The surface this 68-residue minibinder covers on its target, a phosphotransferase from Actinomycetes, is part helix and part loop, with hydrophobic side chains set among charged ones. All structures and binding effects here are computed rather than measured, so they may be mistaken.

Target sequence: MVFTDHQLSGVIDWDTASPGPRIWDLAYLAYRLVPLVGPGNPDVEGHSLSESARRLRLLCDAYGHGCEPEAVILVAVDRLRDLARFTAERATGEHDPLRSHVNIYLQDANWIATHAETLAP

Starting binder: SSLVARVYAFADRYAAENGQRVRAISPGRDKDGNRVYMVPLADKKTERVVAIVFINKRTGEIYLMKLN

In silico complex, binder last:
């Protein structure tokens, strides 16, 4: 968006939300329901990547509004990285249980990023 | 081989070396019309976007554009 035929001043347009669907909430829902988690997460359900991709497509289709799995995947990675940073900023002391949550979010974000093209062909 | 993982890995490394924070990835097109993923980098002190990392979706080439 920002760069084809647009000035860089259009960077603000990156934060402009349309009045339509809120992909931010759908991405977190996909993270929990597909689920979009790596093998180190205790919530793993053992689905193949192709089964996870099918489940993501079904969720997007049920949500509607032209929602595409690629968009959900990208937002999910961003949201987990943001949640990890937010959580890390609130952890106090090295034994704070919040630190294990930070690691889980980052591991899952990396797993999703690594498999993005398979999850959203 | 994953484009998203590769562009984030590059962005994380560059941002750490330059006092920057990696922002949200988005799809788009570069100035030549190539389909890309874009990862903006914001200065930690000012929070202004000062660079964008691109990965060309067809070729896998990663490149960076500085904004200042």

At the start, the binder's first helix lies against target L74, V77 and A113, while its strands and loops reach target E70, D78 and F3. Each mutant adds one substitution to the running best. In what follows, the substituted residue is always the binder's.

The thing to know about A9Q is that it is predicted to leave the interaction with the target about the same. Neither alanine nor glutamine at this first-helix position makes a lasting target contact, although the pose moves. The starting design remains the running best.

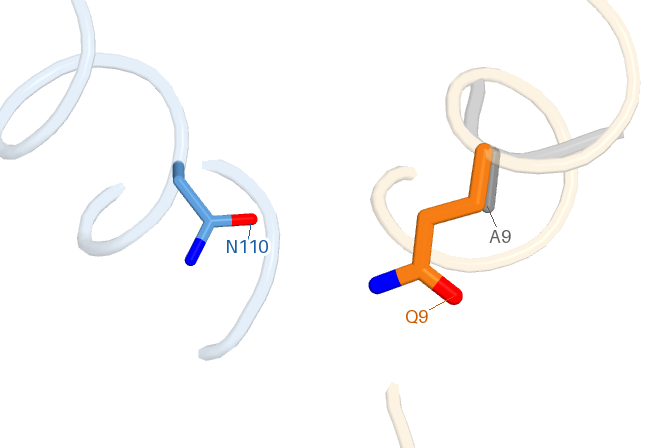
A9Q near target N110, with the old side chain in gray, the new one in orange and the target's residues in blue. These views use one predicted model apiece and draw its polar contacts as dashes; the discussion ignores those that don't recur across predictions.

With Y8L, the modelled association with the target seems to improve. Tyrosine, also in the first helix, rests against target V77 and R81, whereas leucine only grazes those two and A113. The pose shifts, so perhaps shedding the bulky ring lets the helix settle more comfortably. Y8L is carried forward.

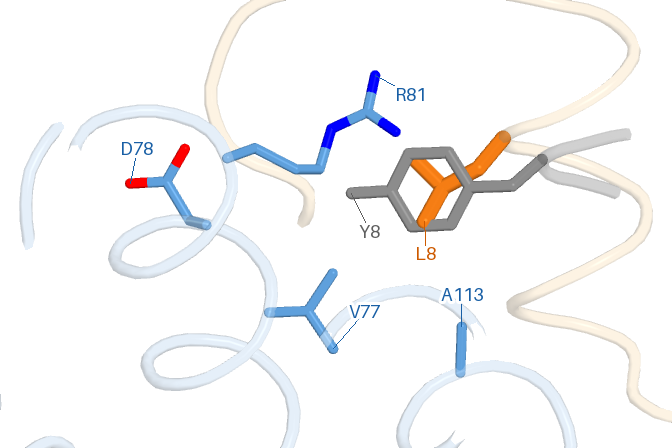
Y8L with target V77, D78, R81 and A113.

The A5N mutant's affinity is estimated to be far lower than that of the running best. Alanine sits against target A113, and with asparagine there is no reliable placement of the binder. A spot where the helix meets a target methyl group probably has little room for a larger, polar amide. A5 stays.

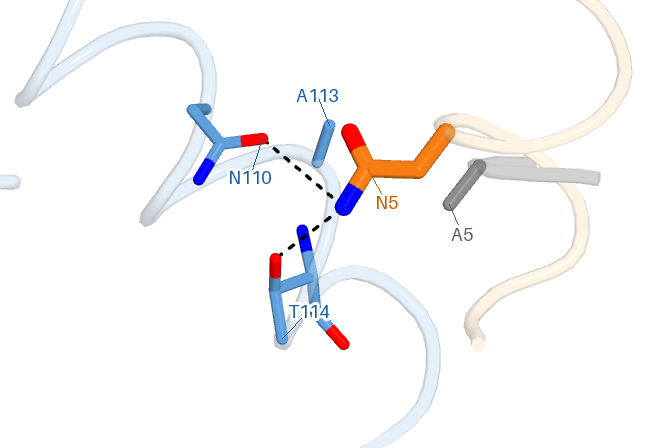
A5N with target N110, A113 and T114.

Following L67R, the binder is expected to hold the target more tightly. Both residues, on the fifth strand, lie against target W14, and binder K31 picks up a contact with target Q7. Arginine can lay its long chain and positive charge over an aromatic ring, which may suit this tryptophan. The running best is now Y8L/L67R.

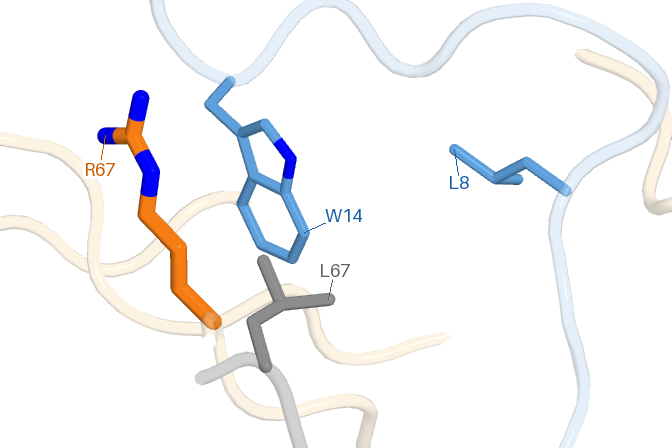
L67R with target L8 and W14.

Next is A24P, with predicted binding far down against the running best. The loop alanine contacts target D78, and proline keeps that contact and adds target P19, but the pose moves. Proline restricts the backbone and removes its NH, so the extra contact may come at the cost of a distorted loop. A24 is retained.

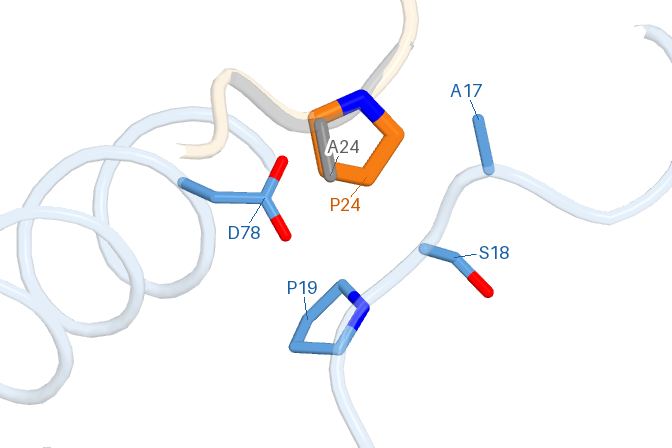
A24P with target A17, S18, P19 and D78.

Swap in R23H and you get a weaker binder in the model. Either side chain at this loop position just brushes target D78, and the mutant even gains hydrogen bonds from binder S2 to the target T114 backbone and from the binder L3 backbone to target E117. The contacts don't explain the drop, though losing a positive charge near an aspartate could contribute. R23 stays.

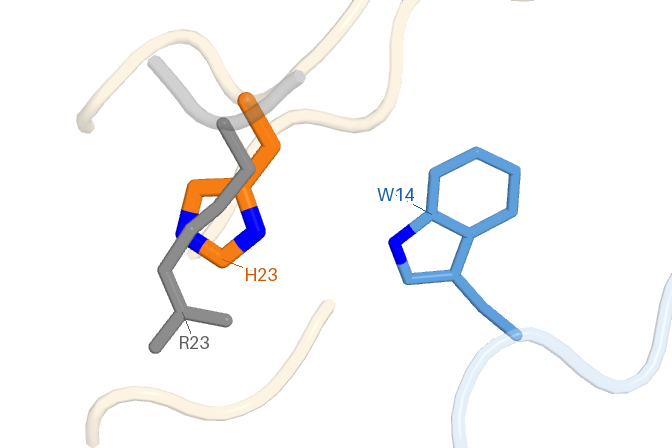
R23H with target W14.

What matters about R29P is that it greatly weakens the predicted interaction. Arginine, in the second strand, makes only glancing contact with target L8, yet the proline mutant yields no dependable complex. Proline fits poorly in most strand positions, so I suspect damage to the binder's own structure. The substitution is dropped.

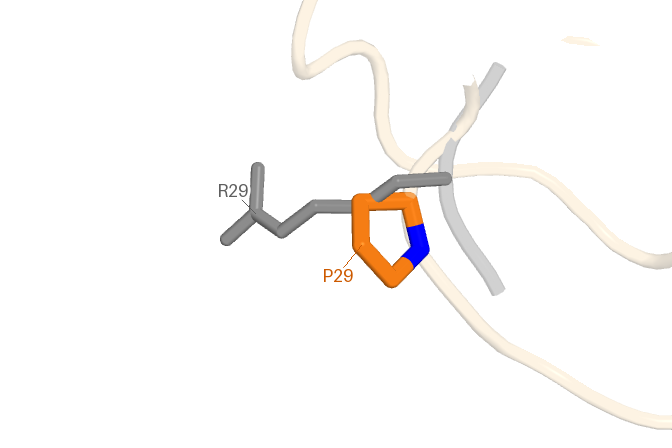
R29P laid onto the earlier design's pose, with no target residue close enough to draw.

With V22W, the computed association deteriorates sharply. This first-strand valine scarcely reaches target R81, and with tryptophan the binding mode becomes uncertain. The large ring may crowd either the interface or the binder's own core. V22 is kept.

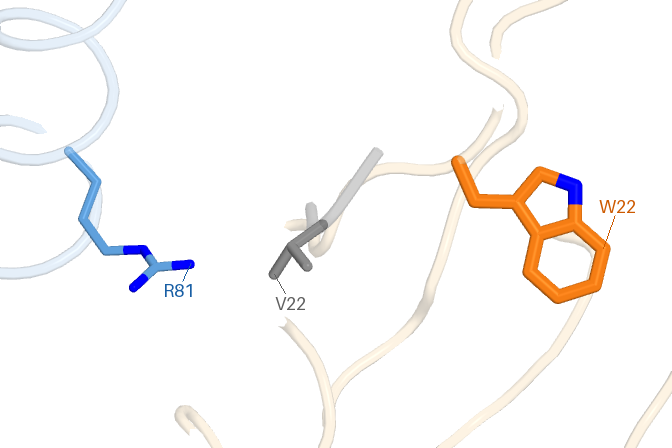
V22W laid onto the earlier design's pose, with target R81.

For V4A, the estimated affinity falls far below that of the running best. Valine in the first helix nestles among target L74, A113 and A116, while the alanine mutant has no convincing docked position. Removing two methyl groups likely leaves this hydrophobic patch underfilled, so V4 remains.

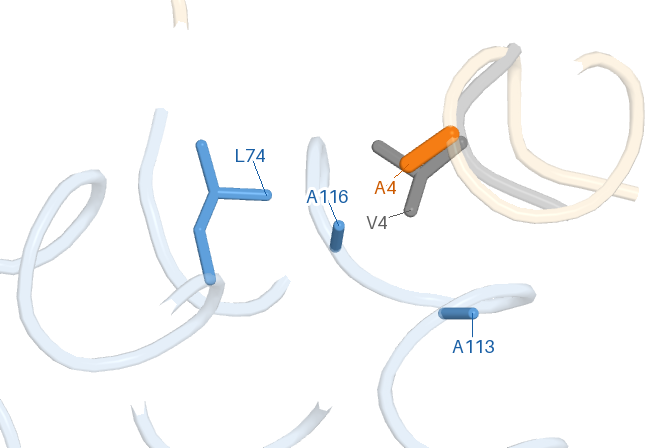
V4A laid onto the earlier design's pose, with target L74, A113 and A116.

After R21Q, the binder should bind about as tightly as the running best, going by the prediction. The first-strand arginine puts its positive charge near target R85, and neutral glutamine only skims that residue. Relieving the repulsion looks attractive but brings no net gain, and binder K31 also loses its contact with target Q7. R21 stays.

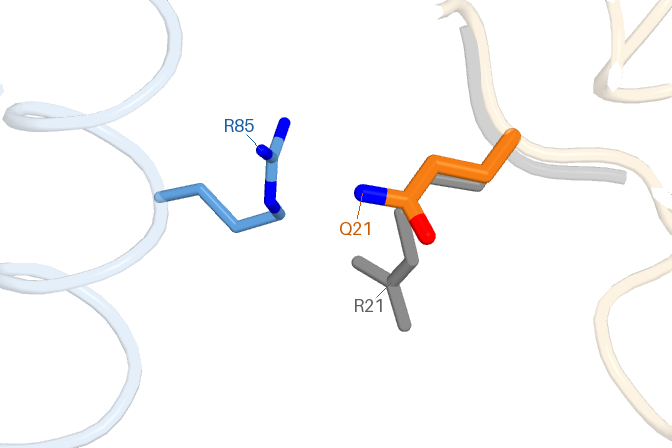
R21Q with target R85.

For R67W, computed binding is far down against the running best. Arginine lies against target W14, but with tryptophan in its place the complex cannot be modelled with confidence. Taken with the earlier leucine, this suggests the site accepts nonaromatic chains, prefers the long, charged one, and struggles to fit a rigid double ring. R67 is retained.

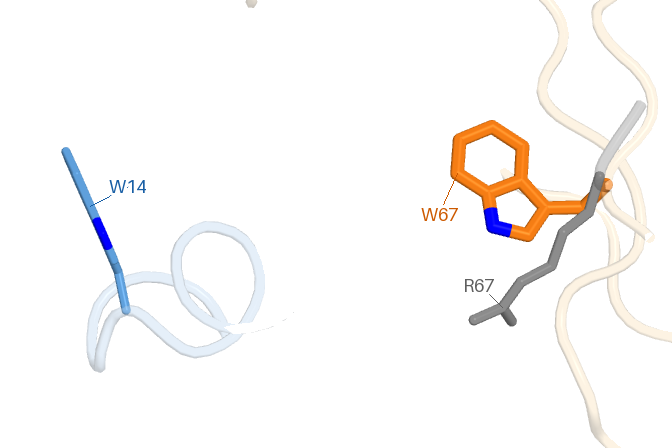
R67W with target W14.

Put in Y63D and the design is predicted to bind much like the running best. The fifth-strand tyrosine leans on target T4 and H6, which aspartate hardly reaches. Meanwhile, binder S2 gains hydrogen bonds to target E117 and the T114 backbone, and the binder L3 backbone gains one to E117. Either the ring contributes little or these changes offset its loss. Y63D is not carried forward.

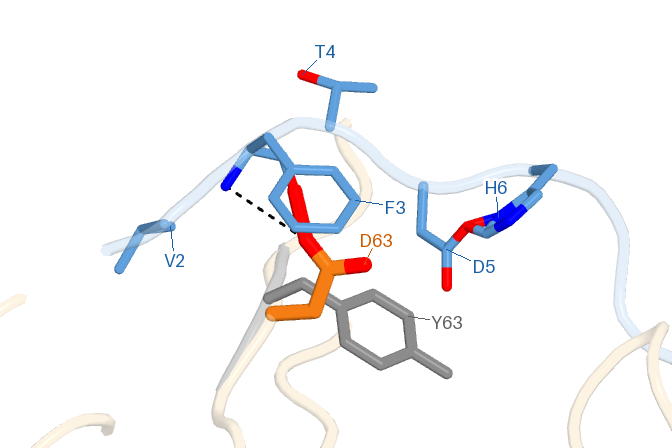
Y63D with target V2, F3, T4, D5 and H6.

The point about Y37G is that it severely weakens the modelled interaction. This third-strand tyrosine hydrogen-bonds to target E70 and presses against both E70 and L74, and the glycine mutant finds no trustworthy pose. Glycine gives up the ring and the hydroxyl together and may loosen the strand too, so their contributions can't be separated. Y37 stays.

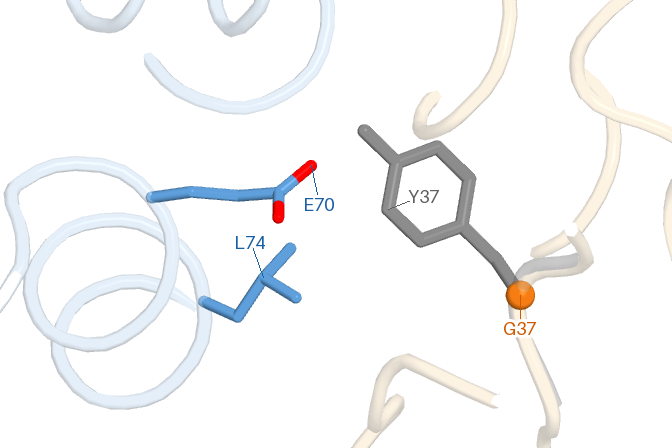
Y37G laid onto the earlier design's pose, with target E70 and L74.

With L8I, the predicted association seems to worsen. Both isomers make light contact with target V77, R81 and A113, so the contacts offer no explanation. Isoleucine branches next to the backbone and generally suits helices less well. Since leucine also beats tyrosine, the position may want a medium-sized, helix-friendly side chain. L8 is kept.

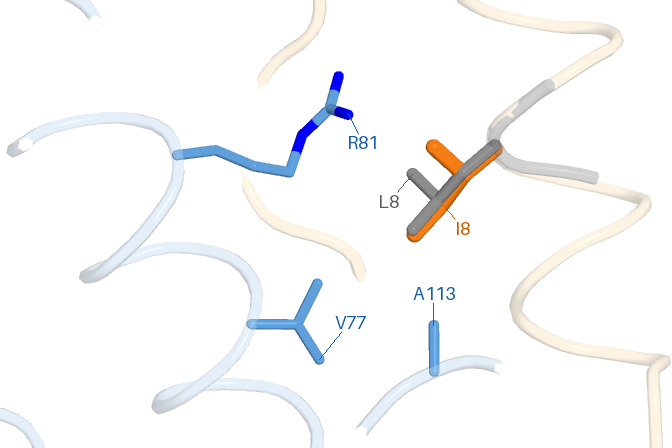
L8I with target V77, R81 and A113.

The V49P mutant's affinity is estimated to be higher than that of the running best. Valine and proline both meet target W14 from a loop. Elsewhere, binder S2 and the L3 backbone gain hydrogen bonds to target E117, and binder R21 comes to rest against target R85, while binder A24 and K31 lose touch with target D78 and Q7, respectively. Proline may steady the loop while offering its ring to the tryptophan. The running best becomes Y8L/L67R/V49P.

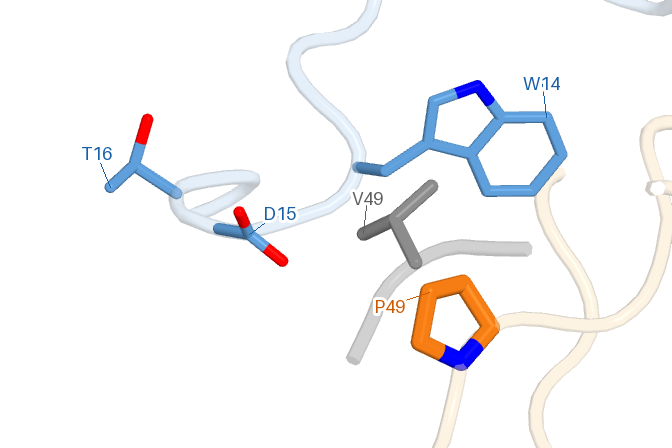
V49P with target W14, D15 and T16.

Following S1Q, the binder is expected to grip the target more tightly. Neither residue at the N-terminus holds a persistent target contact, and although the pose shifts, no direct interaction accounts for the gain. S1Q is carried forward.

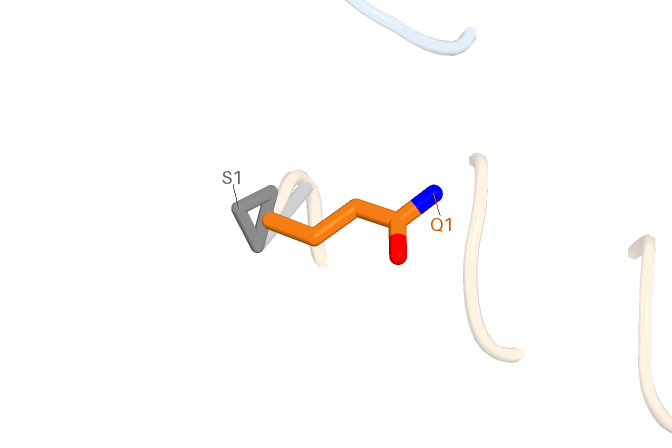
S1Q, with no target residue close enough to draw.

The overall best is S1Q/Y8L/V49P/L67R, which has a confidently modelled interface and is predicted to bind far better than the starting design.

Final binder: QSLVARVLAFADRYAAENGQRVRAISPGRDKDGNRVYMVPLADKKTERPVAIVFINKRTGEIYLMKRN

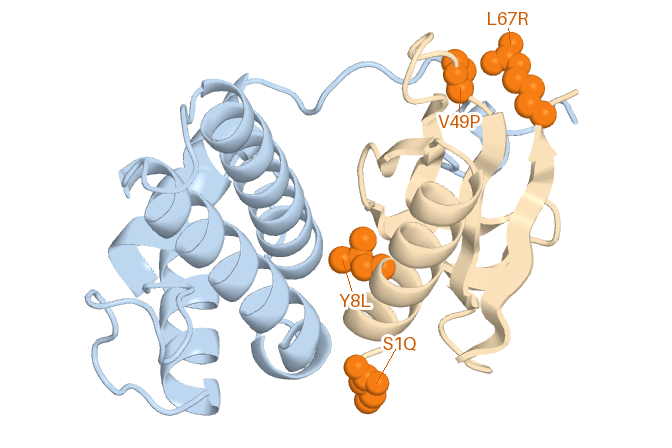
The whole final complex, with the target in pale blue, the binder in pale orange and the side chains that differ from the start as orange spheres.

On the helical part of this target, the predictions favor close hydrophobic fit: binder V4 among target L74, A113 and A116, a small alanine at binder position 5 against target A113, and leucine at position 8. Binder Y37 supplies both a ring and a hydrogen bond at target E70 and L74, with binder I25 and P27 also covering L74. The final model adds polar links that no substitution tests directly: salt bridges from binder D12 to target R81 and binder K57 to target E70, and hydrogen bonds from binder S2 and L3 to target E117.

On the target's loops, the predictions favor surrounding W14 with binder P49 and R67, alongside I52, while binder M38 meets target I12 and binder M65 covers target M1 and F3. They argue against shrinking binder V4 or Y37, and against asparagine at 5, isoleucine at 8, histidine at 23, tryptophan at 22 or 67, and proline at 24 or 29.